How does a nanobody hold a surface that mixes greasy side chains, exposed loop backbone and acidic groups? This site on bacterial Na(+)-translocating NADH-quinone reductase subunit F has all three, and any polar group buried there needs a partner to replace the water it loses.

Target sequence: MIASIHFEDDQKTVQVEASQPLTKICDEHPASILFGCRSVACGTCLIEVMSGMDNLSPIKDEERILLDILVPDNPNLRLACQCVVQGDIRIRVAE

Starting nanobody: EVQLVESGGGLVQPGGSLRLSCAASGFTISDFWMSWVRQAPGKGLEWIGRINSSGLTKYNPSLESLVTISRDNSKNTLYLQMNSLRAEDTATYYCARWGFARYHGNPLDIYWGQGTTVTVSS

A model of the two together, with the target as the first chain:
């Protein structure tokens, strides 16, 4: 199964096998998304999911708690380092 | 050494106003997202708002008419202006640094200040 990831900041779309961590995809296809701790500690990898939120792995409790404390205003935000891509998405660096 | 020092808390009467300060050292505040969060006694953390690295502000909708976040980059200081204060605004107010806008391989942990306490009482 192939997933299409559109990186809005880079105006670039990549095709990958589904069920790949977004960290791996970005290591192999460099984009504007920055990674720091690659855990739920820094928030550096914060992205906005413009479409395809249901195509990302479910948000876990630690990630949800952080986002609820710091950015509860936008339900379309995720930490990219916590995402596994299951299908087509369009994403950008959060602002 | 990274530090965030909140100040400006104290006792204020209902209807009054306060400006809280968060003085930062050891990093440049405009490189990060900065947030204000508060904790009322016996309650969980409540998000007040944030200012991102480009200066865009967002607020908790329930507080938006009562608060303003700003920063003075020349003083490396974040501010929270609060107006029309009510007893329910009694809390410890924290600033936090998080999110990093520049490309780096090293992790930068979320850093919290020690808090400043605001008491709204007659």

All structures and outcomes in this ranked series of variants are computed rather than measured. Each variant is compared with the baseline, the best design so far, and only improvements carry forward. Numbering is sequential along each chain.

## S35D in CDR1

The binder's S35 grazes target L70. Would S35D strengthen the grip?

No, the predicted grip is far weaker, and no reliable pose emerges. Burying a charge beside leucine is probably costly.

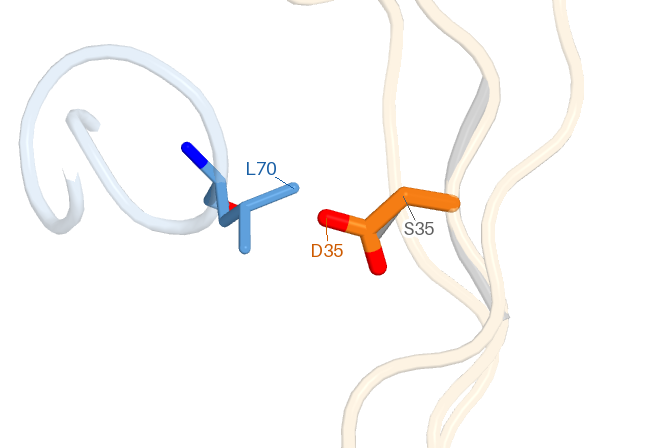
S35D overlaid on the baseline pose near target L70, with the old side chain gray, the new one orange and the target blue. Throughout, dashed lines are the polar contacts of just the one model drawn; only those that persist from model to model count as bonds in the text.

## G105L in CDR3

The binder's G105 has no steady target contact. Which way does binding move with G105L?

Predicted binding stays about flat. Leucine finds no lasting partner either, so its bulk apparently adds little.

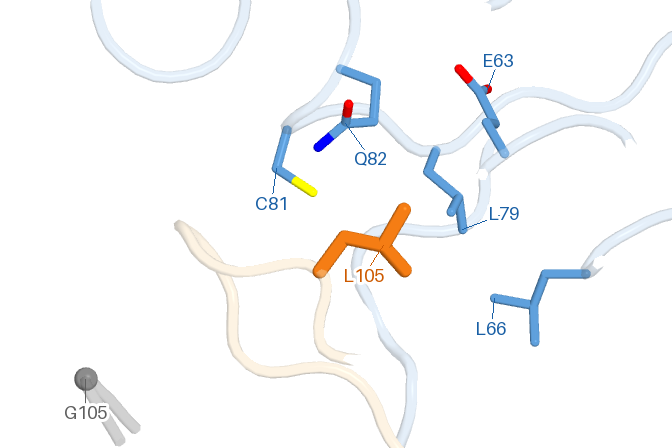
G105L in the new pose, with target E63, L66, L79, C81 and Q82.

## R50Y in CDR2

The binder's R50 rests against target V71 and forms a salt bridge with D73. Is R50Y better, worse or the same?

Far worse in the prediction, with no dependable pose. Tyrosine offers packing surface but cannot replace the charge, a likely cause.

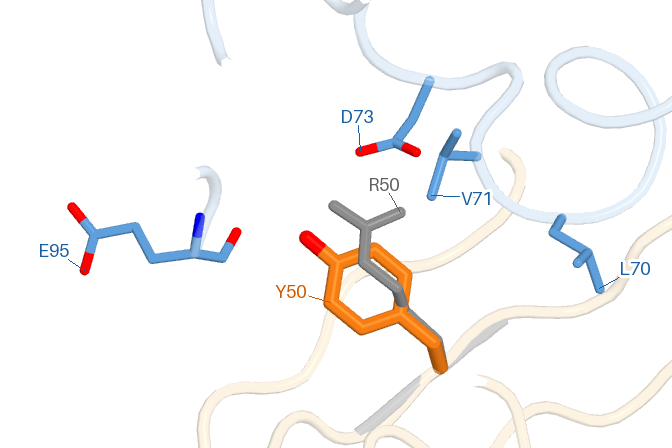
R50Y overlaid on the baseline pose, with target L70, V71, D73 and E95.

## S35N in CDR1

What verdict would you give S35N, which replaces the serine brushing target L70?

Strongly unfavourable for predicted binding, and the pose is uncertain. Since neutral asparagine suffers as aspartate does, size may matter more than charge here.

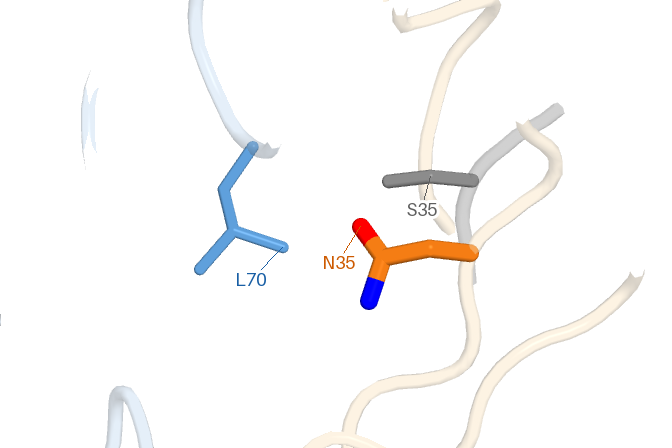
S35N beside target L70.

## L108P in CDR3

The binder's L108 lightly contacts target C42. Which binds more tightly, L108P or the baseline?

L108P is predicted to, and becomes the baseline. Proline makes the same light contact, so contacts do not explain the gain; it may stiffen the loop in a useful shape.

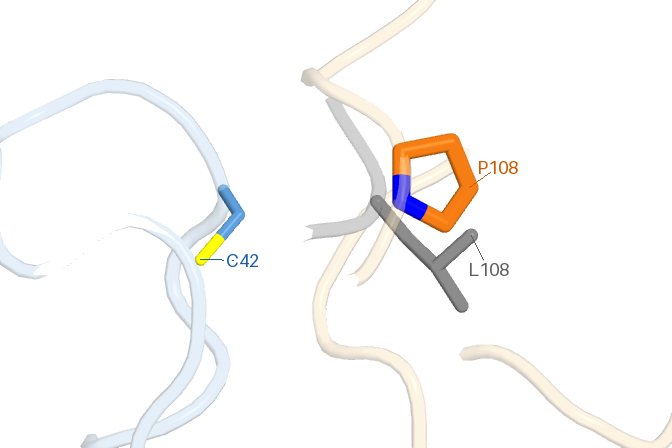
L108P beside target C42.

## N52K in CDR2

The binder's N52 just reaches target E95. Is N52K a gain, a loss or a wash?

A large predicted loss, leaving no trustworthy pose. Despite the nearby opposite charge, lysine may be too long to fit.

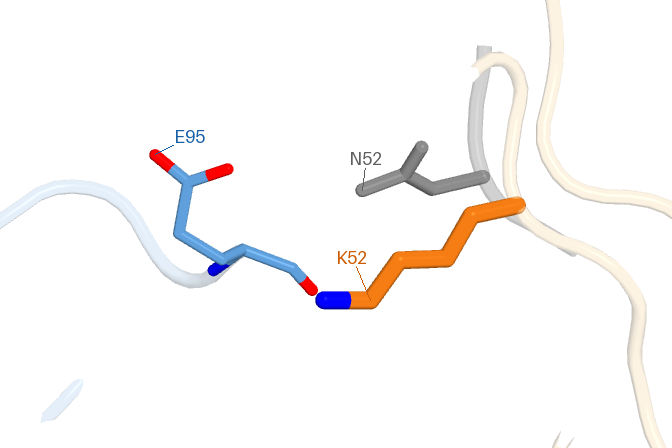
N52K beside target E95.

## W98L in CDR3

The binder's W98 lies against target L46, L70 and V71. Would W98L tighten the hold?

No, the modelled hold weakens and the placement becomes uncertain. Leucine is hydrophobic too, but probably cannot span the patch that the broad indole ring covers.

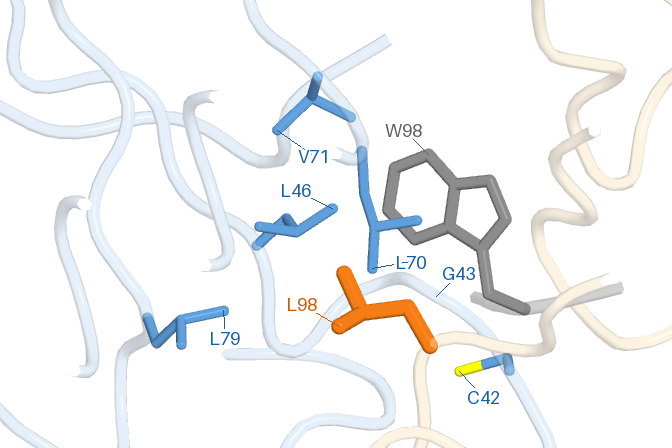
W98L among target C42, G43, L46, L70, V71 and L79.

## I110R in CDR3

The binder's I110 contacts target A41, C42 and L66, and shares a backbone hydrogen bond with A41. Where does I110R send binding?

Sharply downward, by prediction, with no settled pose. A long, charged side chain likely suits this nonpolar niche poorly.

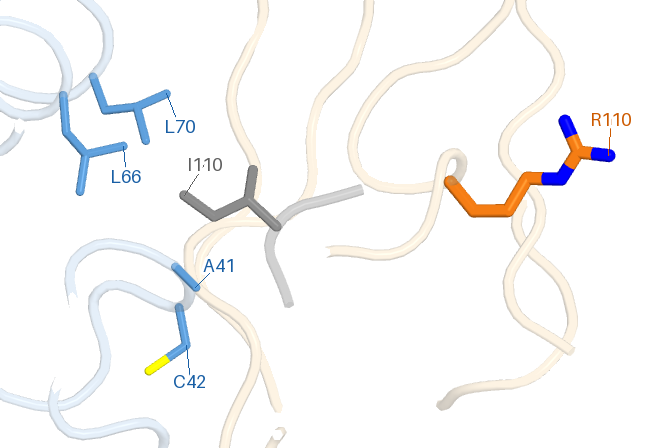
I110R overlaid on the baseline pose, with target A41, C42, L66 and L70.

## W98R in CDR3

W98R replaces the ring covering target L46, L70 and V71. Does it beat, trail or match the baseline?

It is predicted to trail far behind, without a reliable pose. Arginine presumably loses hydrophobic coverage, as leucine does, and adds the cost of burying a charge.

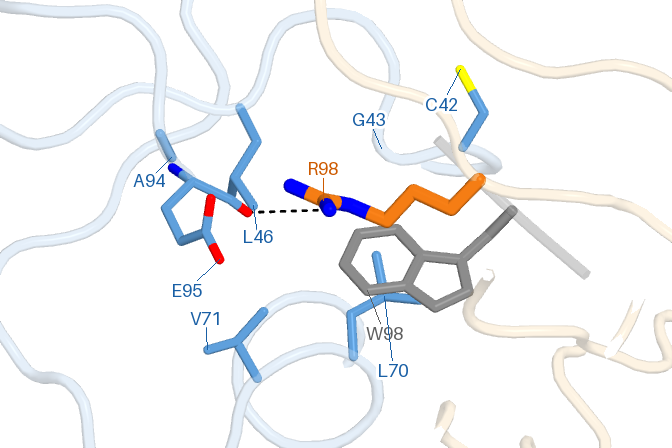
W98R with target residues including L46, L70 and V71.

## P107D in CDR3

The binder's P107 sits against target G36 and C42. What is your verdict on P107D?

Unfavourable; expected binding falls. Aspartate has no steady contact, and binder G99 loses its backbone hydrogen bond with target C42. Binder W33 now reaches target V71, and binder W98 reaches target G43 and L66, but these do not compensate. Proline may help position the loop.

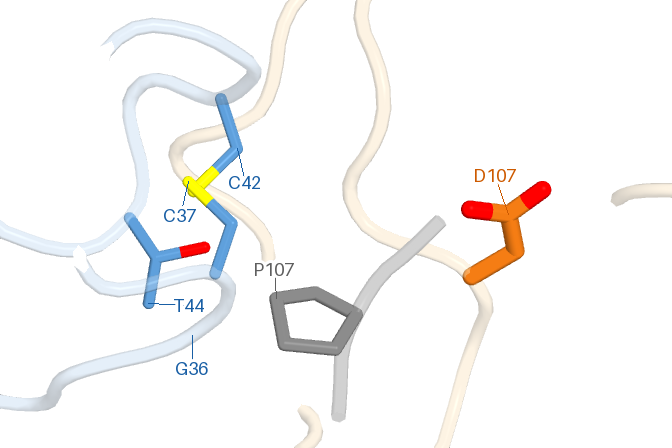
P107D near target G36, C37, C42 and T44.

## R50M in CDR2

R50M replaces the arginine touching target V71 and D73. Which holds more tightly, variant or baseline?

The baseline, by a wide predicted margin; the variant cannot be placed reliably. Methionine is long and flexible but uncharged, suggesting that reach alone is insufficient.

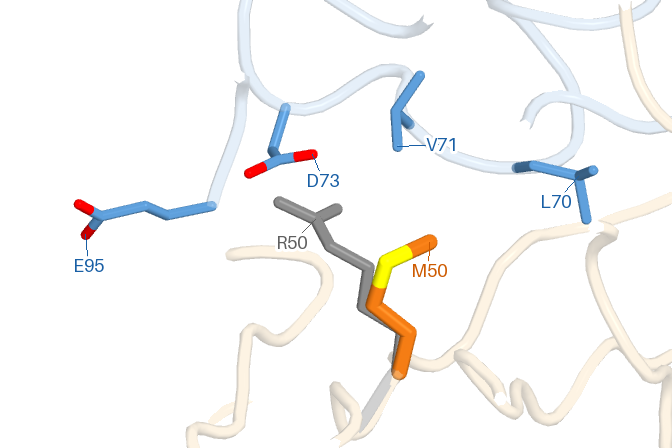
R50M overlaid on the baseline pose, with target L70, V71, D73 and E95.

## R50Q in CDR2

R50Q puts an amide where arginine meets target V71 and D73. Gain, loss or wash?

A large computed loss, with the pose unresolved. A neutral hydrogen-bond donor apparently cannot stand in for the salt bridge.

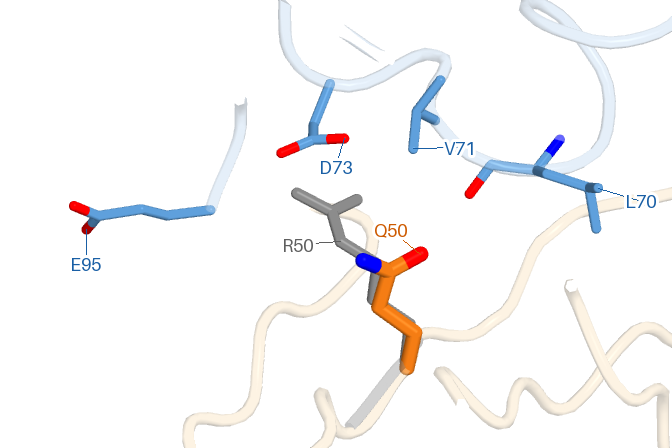
R50Q overlaid on the baseline pose, with target L70, V71, D73 and E95.

## R50F in CDR2

Would R50F, which swaps that same partner of target V71 and D73 for a nonpolar ring, strengthen the grip?

No, predicted binding drops steeply and no clear pose remains. All four replacements remove the positive charge, pointing to the salt bridge as the shared loss.

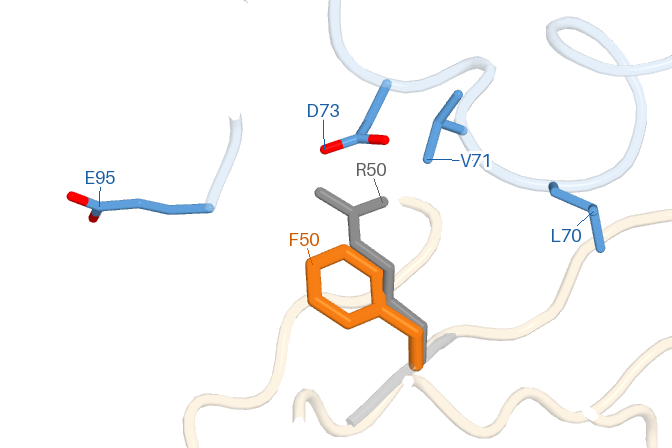
R50F overlaid on the baseline pose, with target L70, V71, D73 and E95.

## N106M in CDR3

The binder's N106 skims target G36 and C37. Which direction does binding take with N106M?

Predicted binding stays roughly level, although the pose shifts. M106 makes a backbone hydrogen bond to target Q82, and binder D31, W33 and R50 gain contacts with target A41, V71 and E95, respectively. Binder G99 and I110 lose their backbone hydrogen bonds, and P107 leaves target G36. The changes seem to cancel.

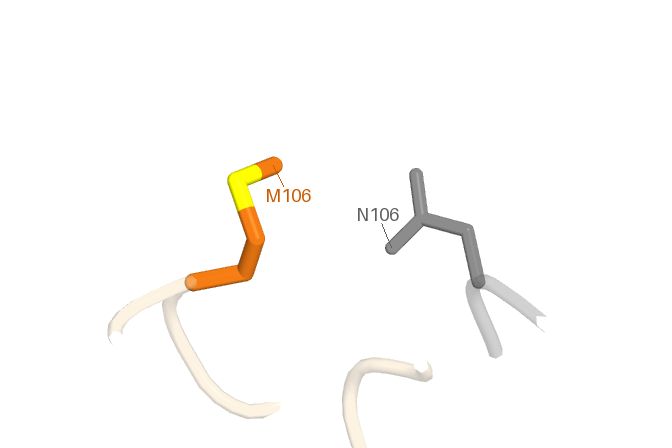
N106M in the new pose, with no target residue close enough to draw.

## W33N in CDR1

The binder's W33 leans on target L46, A94 and E95. Is W33N better, worse or the same?

It is modelled as far worse, with no convincing pose. Asparagine is probably too short to bridge these residues.

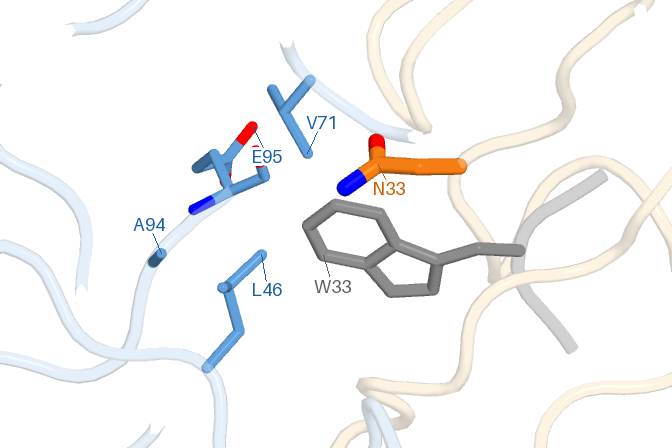
W33N near target L46, V71, A94 and E95.

## F100A in CDR3

In the baseline, the binder's F100 makes a backbone hydrogen bond to target T44. How would you judge F100A?

Highly favourable; predicted binding rises greatly, and the mutation joins L108P in the baseline. The hydrogen bond persists, while binder W98, P107 and D109 gain contacts with target G43, T44 and A41, respectively. Removing the ring may let the loop settle closer.

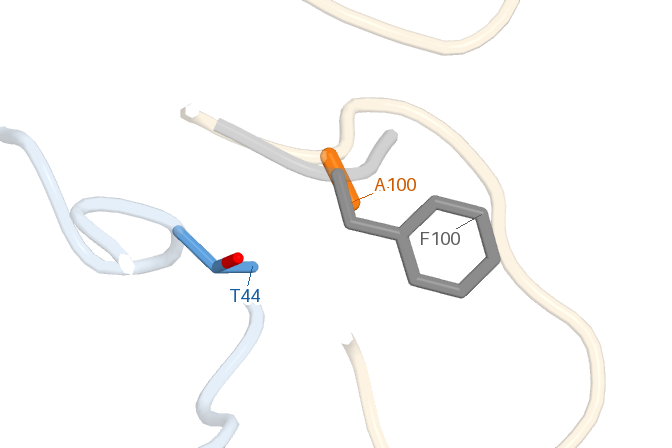
F100A beside target T44.

## W33R in CDR1

W33R replaces the ring against target L46, A94 and E95. Which binds more tightly, variant or baseline?

The variant is predicted to, and the mutation is kept. Arginine still touches target L46 and forms hydrogen bonds to the backbone of A94 and E95. It seems to combine polar donors with the reach that asparagine lacks.

Elsewhere, binder N52 settles against target E95, and binder P108 against target G36 and C42. Binder P107 leaves target G36 and T44, and binder D109 leaves target A41.

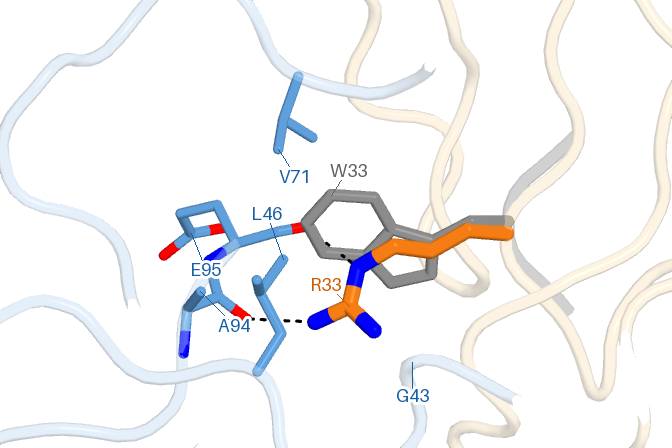
W33R among target G43, L46, V71, A94 and E95.

## What the target wants

The best design carries W33R, F100A and L108P. It is predicted to bind far better than the start, with a confidently modelled interface.

Final nanobody: EVQLVESGGGLVQPGGSLRLSCAASGFTISDFRMSWVRQAPGKGLEWIGRINSSGLTKYNPSLESLVTISRDNSKNTLYLQMNSLRAEDTATYYCARWGAARYHGNPPDIYWGQGTTVTVSS

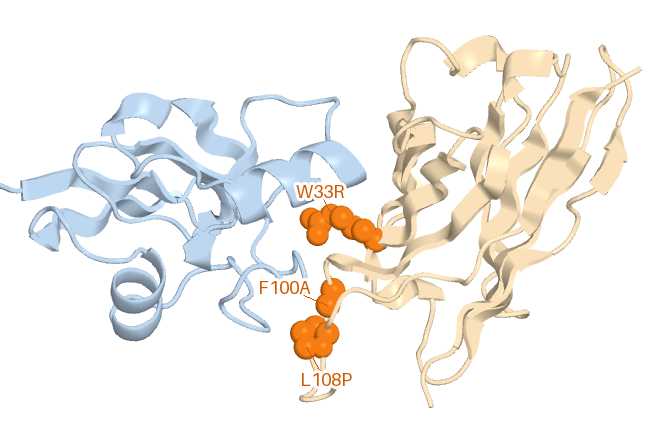
The final complex, with the target pale blue, the binder pale orange and the W33R, F100A and L108P side chains as orange spheres.

The predictions favor a hydrophobic centre: a broad aromatic at binder position 98 over target L46, L70 and V71, and a nonpolar residue at 110 against target A41, C42 and L66. The binder's framework residues L45, W47 and W112 cover the region around target I69 and L70, though no variant tests them.

Around that centre, they favor arginine at binder position 50 to pair with target D73, and at 33 to reach the backbone of target A94 and E95. CDR3 fares best with a small residue at 100 and prolines at 107 and 108, while its G99 and I110 bond to the target's backbone.

They disfavor charge in the hydrophobic centre and, on the binder, a neutral residue at 50, a short one at 33, aspartate or asparagine in place of the small S35, and lysine at 52. The mutations tried at binder positions 105 and 106 bring no predicted benefit.